# Side-chain preferences of a minibinder against a Bradyrhizobium AraC-like protein

A histidine lies at the centre of this site on an AraC-like DNA-binding protein from Bradyrhizobium, with a patch of lysine and arginine to one side and a less charged helical surface to the other. The binder is a helical protein of 79 residues. All structures and outcomes described here are computed, and none has been tested in the laboratory.

Target sequence: MQPVHRSTARGALAECQLRRIKAAIESTDTPWTLEAMAALIGMSPGRFCKRFRAATGLPPHRWQMLQRIERAKRLLDDRNLTLTDIAYACGYASSAHFSTSFGHATGSTPSEYRRLHPSPAGLRDSTAAQTEASSADSCAAR

Starting binder: DDDDDDDDEAYRQFYRNFYEFEALFDEFLADPDDRARRRRDLRRLFDRMFDLMQRYEEDDFVELYEEVYFLFQFILRNQ

A model of the two together, with the target as the first chain:
């Protein structure tokens, strides 16, 4: 057996298999295990990883993690949600685990990301946030 | 395929250690008692994953190991 292993999969997953895996991942906030994903399409774990990577450019675990992180980014736009709320909504057992994984994936903590990436609909919020920070001590409306 | 049989066992072993590491990481965070013991168990899993990564040279293993590395660095900072 060769110590260096390159993708040896012939072609990518069939389009229906890929859609089934992506739909399964997107249908729940709880992450799928490798074996569970492979079993959905009747494939061994190693073959699944190689063919999924051939189809998407990413291993299944990485692809799943990035979907959870993208969901987290959208939830971070909602300033009414705590980091703990978002962690649980994205399938993490704690805000500390979420923050560590988010930092690994994005290079920023969730708090820092929230501060640096105001909602696209909130362009006035970016300006208002500086004004609101000045008046947040005396703001009555929000 | 016949090349994938060795890979399947490697993937099963590596991912089992990964899932166990994640579970222990969450237990470490949830319960301040036994942190010294849990830290030792997490280090054992971390080292086992490194050995598997070195043996098999799978790109997927490197990516999962990097994730575990970040989690383990958090543990070391919060002794």
């Amino acid at each position: 057996m060769q110590p260096v292993h390159r993708s040896t999969a012939r072609g990518a997953l069939a389009e229906c298999q890929l859609r089934r895996i992506k739909a399964a991942i997107e249908s729940t906030d709880t992450p799928w295990t490798l074996e569970a994903m492979a079993a959905l399409i009747g494939m061994s774990p190693g073959r699944f990883c190689k063919r999924f990577r051939a189809a998407t450019g990413l291993p299944p675990h990485r692809w799943q993690m990035l979907q959870r992180i993208e969901r987290a980014k959208r939830l971070l736009d909602d300033r009414n949600l705590t980091l703990t709320d978002i962690a649980y909504a994205c399938g993490y057992a704690s805000s500390a685990h979420f923050s560590t994984s988010f930092g690994h994936a994005t290079g920023s903590t969730p708090s820092e990301y929230r501060r640096l990436h105001p909602s696209p609909a909130g362009l006035r919020d970016s300006t208002a946030a500086q004004t609101e920070a000045s008046s947040a001590d005396s703001c009555a409306a929000r | 395929d016949d090349d994938d049989d060795d890979d399947d066992e490697a993937y099963r072993q590596f991912y089992r250690n990964f899932y166990e590491f994640e579970a222990l990481f969450d237990e470490f965070l949830a319960d301040p008692d036994d942190r010294a013991r849990r830290r030792r168990d997490l280090r054992r899993l971390f080292d086992r994953m490194f050995d598997l990564m070195q043996r098999y040279e799978e790109d997927d293993f490197v990516e999962l190991y990097e994730e575990v590395y970040f989690l383990f660095q958090f543990i070391l900072r919060n002794q």

In the starting model, binder helices 1 and 3 meet around that histidine, target H61. Acidic binder residues face target R47, K50 and R53, while aromatic and aliphatic ones lie against target L34, A96, H97 and T100. Each mutant is built on the running best and compared with it.

## Helix 3 and the basic patch

D59P+F70V increases predicted affinity. Binder position 59, at the start of helix 3, only grazes target R53 as either aspartate or proline, and V70 rests against target H104 as the phenylalanine did. Binder E67 gains a salt bridge to target R62. Proline often suits the first turn of a helix, and valine may fit more easily beside H104, but their effects cannot be separated. Both are carried forward.

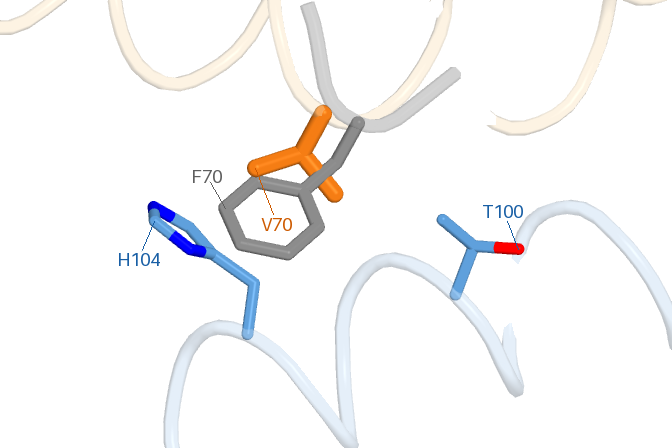
F70V beside target T100 and H104, with the old side chain in gray, the new one in orange and target residues in blue. The close-ups each come from a single predicted structure, whose polar contacts are dashed; some don't hold up in repeat predictions, and the text doesn't count them.

With D2S+D7E+L29M+E67D, the modelled interaction gets stronger. In helix 1, binder position 2 stays clear of the target, E7 adds packing to its salt bridge with target K50, and M29 takes over the leucine's contact with target A96. The shorter D67 keeps the salt bridge to target R62 and trades a hydrogen bond with H61 for one with H104. Binder E63 now also pairs with R62, and F25 reaches A96. Fuller engagement of the arginine may help, although no replacement is isolated. This mutant becomes the running best.

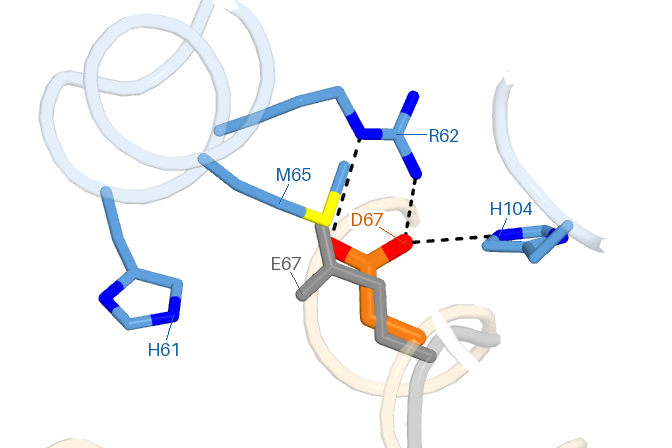
E67D among target H61, R62, M65 and H104.

E7R+F18Y+L64K+F74V is predicted to be highly damaging and is discarded. The model cannot place this binder reliably, so only the former contacts are known: binder E7 paired with target K50, F18 and L64 lay against H61, and F74 covered A96. Putting a lysine charge into the packing around the histidine is one plausible cause.

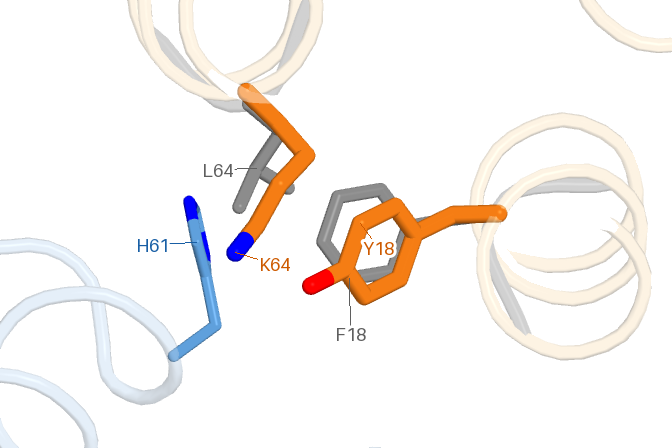
L64K and F18Y near target H61.

E7R alone is predicted to be tolerated, with no real change. The binder's salt bridge to target K50 gives way to neighbouring like charges, and the arginine settles against target G46. This ion pair therefore seems dispensable, and E7R by itself does not account for the preceding result. The running best keeps E7.

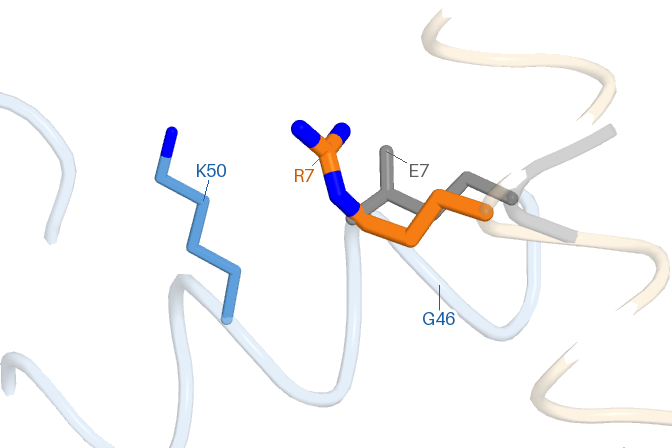
E7R beside target G46 and K50.

Predicted affinity also holds steady with E58Y. This residue, in the binder loop before helix 3, loses its salt bridge to target K50, and the tyrosine finds no lasting partner. Binder E22 gains a hydrogen bond to target H61, which may compensate, or the lost pairing may simply be worth little. The replacement is not kept.

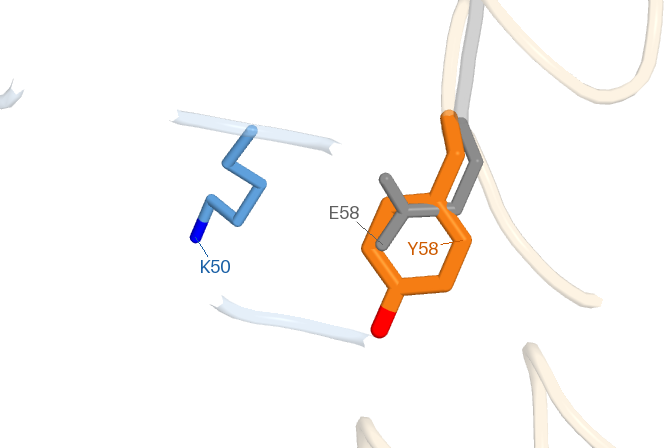
E58Y near target K50.

## The middle of helix 1

The modelled interface deteriorates with Y15L. The binder's tyrosine spans target L34 and H61, whereas leucine contacts L34 and E35 and no longer reaches the histidine. Binder D67 gains a hydrogen bond to H61, but R12 loses its salt bridge to target E35, and packing by binder E7 and P59 on the basic patch lapses. A long, flat ring probably bridges this space better than a short branched chain, and Y15 stays.

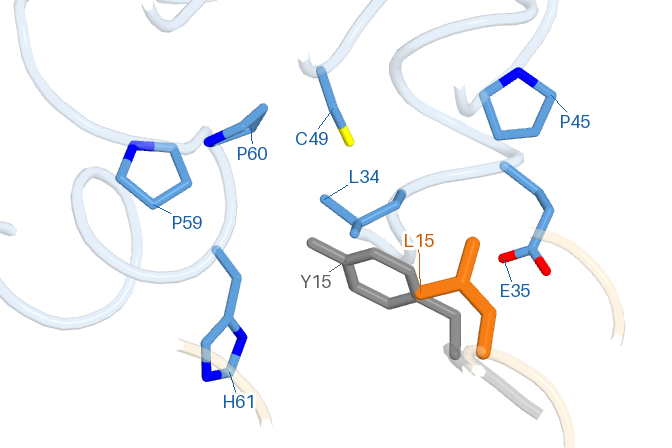
Y15L with target L34, E35, P45, C49, P59, P60 and H61.

Y11I+R12A+Y15F+L71I underperforms by a wide margin in silico and is dropped. Binder I11 still lies on target G46 and C49, and F15 still spans L34 and H61. However, A12 gives up the arginine's salt bridge to target E35, and I71 only brushes target H97 and T100, where leucine packed. Binder D8 also loses its hydrogen bonds to target S44 and the G46 backbone. New salt bridges from binder D8 and R16 do not make up for this, which suggests that close fit matters, though no single replacement can be blamed.

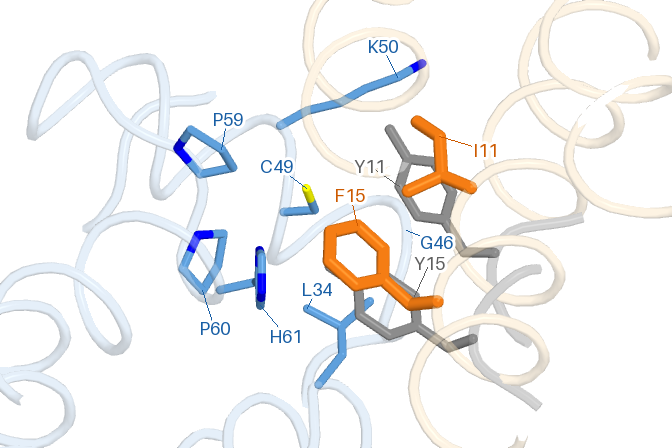
Y11I and Y15F with target L34, G46, C49, K50, P59, P60 and H61.

## Binder positions facing away from the site

A36R leaves the modelled interaction essentially as it was and is not adopted. Neither side chain at this position in binder helix 2 holds a contact with the target. The salt bridge from binder R12 to target E35 disappears, so that pairing appears to contribute little by itself.

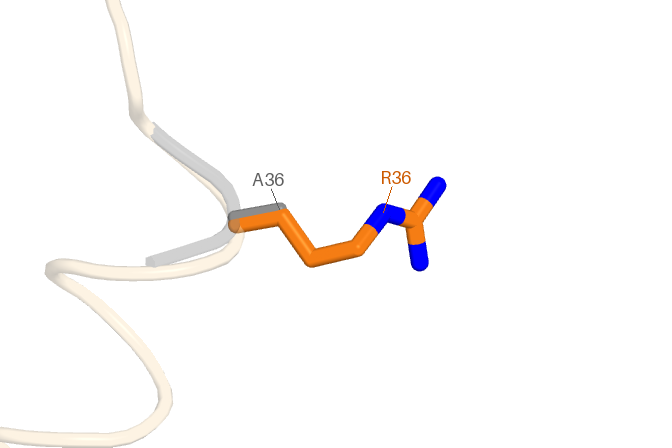
A36R, with no target residue near enough to be drawn.

E27Q likewise makes no appreciable difference to predicted affinity. Both glutamate and glutamine at this helix 1 position stay off the target, so removing the charge breaks no interface pairing. The running best is unchanged.

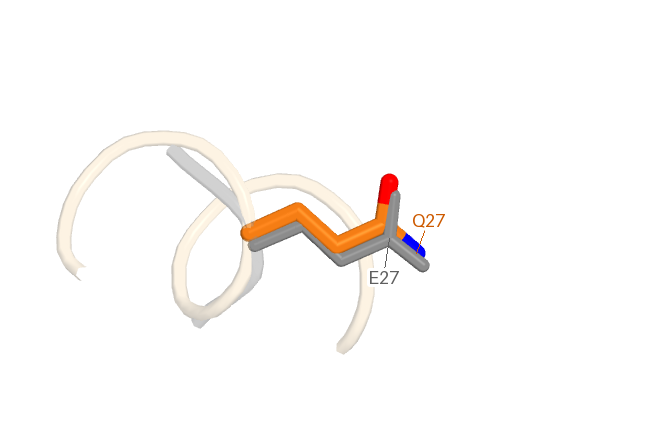
E27Q, too far from the target for any of its residues to be drawn.

## Contacts around target H61 and H97

For F25E+E63M, predicted affinity decreases sharply. Binder F25 covers target A96 and H97, while glutamate keeps only the H97 contact and brings a charge to a spot previously filled by a nonpolar ring. M63 still lies against target P59 and R62 but cannot form the glutamate's salt bridges with R53 and R62. Binder D26 also loses its hydrogen bond to target S94. Either mismatch in chemistry could explain the decline, and neither replacement is retained.

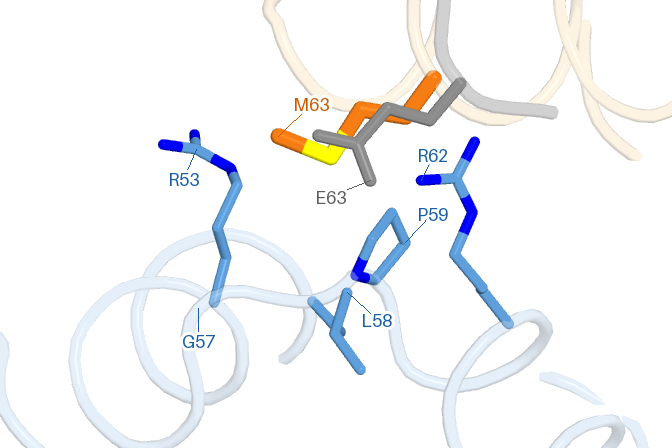
E63M beside target R53, G57, L58, P59 and R62.

The modelled interface deteriorates severely with E7F+Y11N+E22D+L71W, and no dependable bound arrangement emerges. Previously, binder E7 paired with target K50, Y11 lay over G46 and C49, E22 touched H97, and L71 packed against H97 and T100. Asparagine removes a broad packing surface and tryptophan may be too bulky, but without new contacts these remain conjectures. The mutant is set aside.

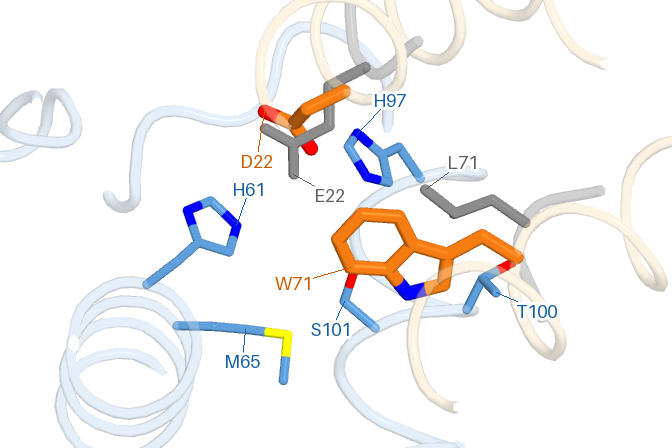
L71W and E22D near target H61, M65, H97, T100 and S101.

F18L is predicted to be advantageous. Leucine preserves the binder's contact with target H61, and its neighbours join in: Y19 now packs against the histidine and E22 hydrogen-bonds to it. Binder V70 loses contact with target T100. The smaller side chain plausibly lets helix 1 close more snugly around H61. This mutant becomes the running best.

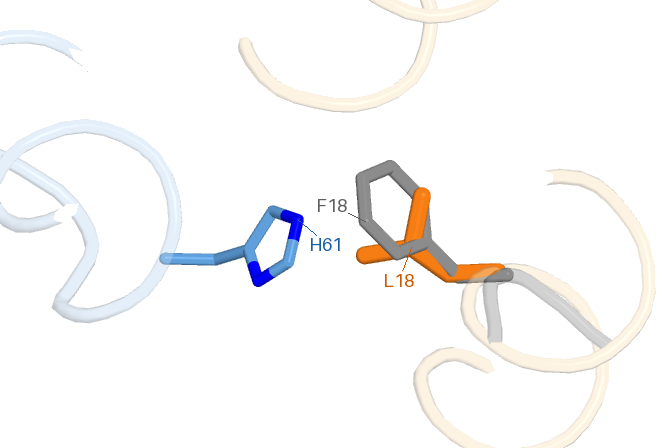
F18L against target H61.

Y15M+E58F+L64V+E66M makes the modelled interaction weaker and is not carried forward. Binder M15 and V64 keep the partners of the residues they replace, including target H61. F58 loses the salt bridge to target K50, and M66 loses one to R62. The contacts from binder Y19 and E22 to H61 also vanish. Since E58Y was tolerated, looser packing around the histidine or the lost R62 pairing seems the likelier cause.

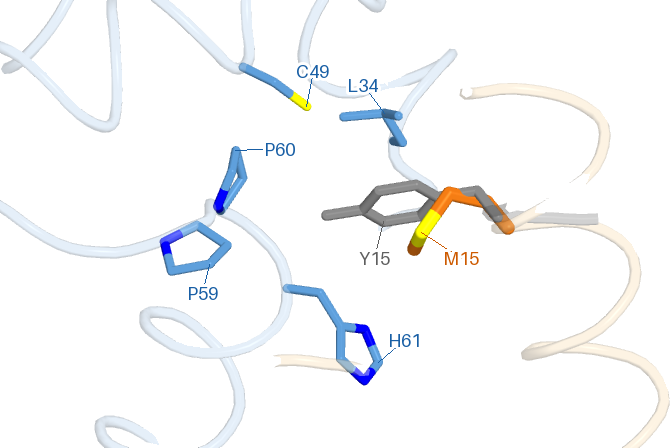
Y15M with target L34, C49, P59, P60 and H61.

## The region around target R53

D60L+L71Y lowers predicted affinity substantially. Binder D60, near the start of helix 3, forms a salt bridge with target R53. Leucine packs more widely, against target C49, K50, R53 and P59, but offers no countercharge. Y71 keeps the contacts with target H97 and T100 and adds a hydrogen bond to S101, while binder F25 slips off A96. The lost ion pair and the bulkier ring may both contribute, and neither replacement is kept.

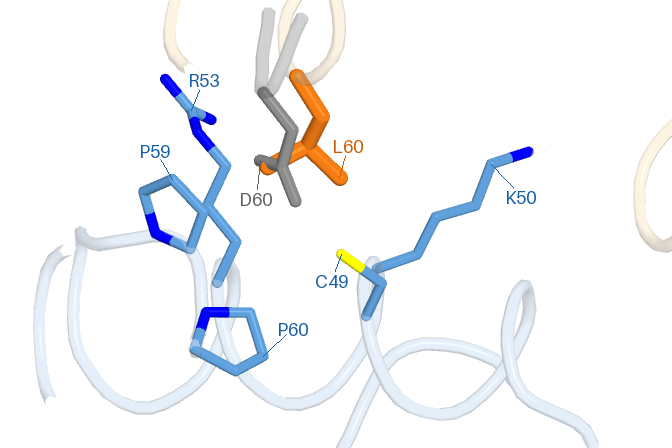
D60L among target C49, K50, R53, P59 and P60.

D60R on its own is predicted to be very damaging. The binder loses both its salt bridge to target R53 and its packing on target P59 at this position, and the new positive charge sits close to K50. Binder E58 also stops pairing with that lysine. Repulsion within the basic patch is a reasonable explanation, and the aspartate remains.

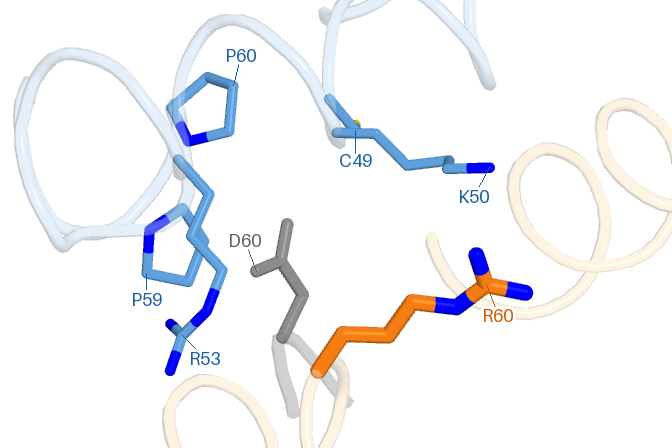
D60R with target C49, K50, R53, P59 and P60.

D60E underperforms in silico, though less heavily. Glutamate conserves the charge and lies against target R53 and P59, yet it does not form the salt bridge. As with leucine and arginine here, binder P59 loses its packing on R53. Side-chain length therefore seems to matter along with charge, and D60 is retained.

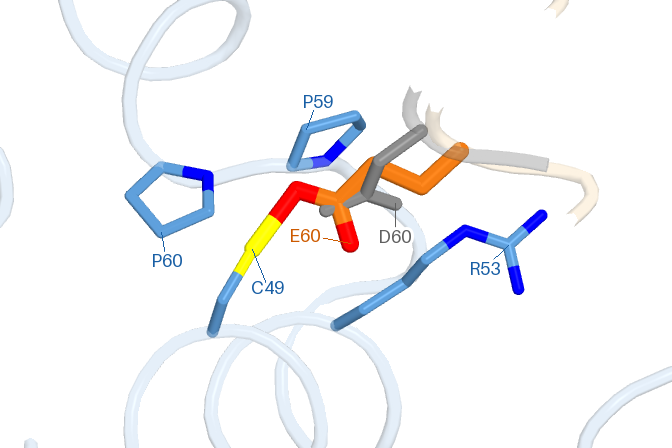
D60E beside target C49, R53, P59 and P60.

## The complete interface

The best design overall carries D2S+D7E+F18L+L29M+D59P+E67D+F70V. It far outperforms the starting binder in silico, and its interface is predicted with confidence.

Final binder: DSDDDDEDEAYRQFYRNLYEFEALFDEFMADPDDRARRRRDLRRLFDRMFDLMQRYEEPDFVELYEDVYVLFQFILRNQ

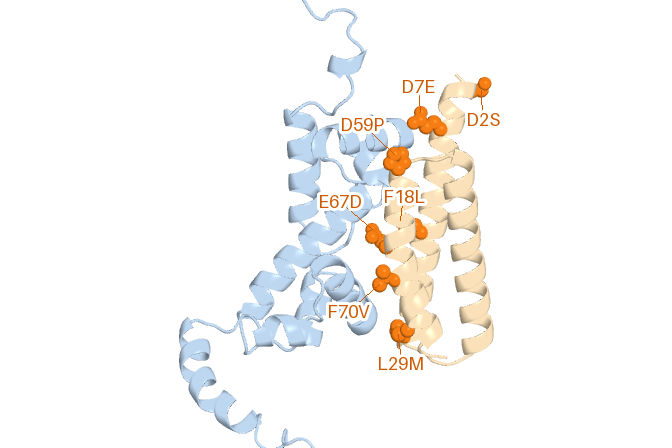
The final complex, with the target in pale blue, the binder in pale orange and side chains that differ from the start as orange spheres.

The predictions favor a binder that surrounds target H61 closely, with tyrosine over leucine at position 15 and leucine over phenylalanine at 18, supported by Y19, E22 and L64. They also favor a short acid at binder position 60 to pair with target R53. Binder E63, E66 and D67 supply acids for target R62, and Y11, F25, L71 and F74 supply packing against G46, C49, A96, H97 and T100, although these positions were changed only in combinations.

Binder positions 7 and 58 can each give up their pairing with target K50, and positions 27 and 36 accept the replacements tried. The clearest things to avoid are a positive charge or a longer acid at position 60 and a side chain at 15 that falls short of H61. More tentatively, the models disfavor charges at packing positions 25 and 64, bulky rings at 71, and nonpolar substitutes for the acids facing the target's arginines.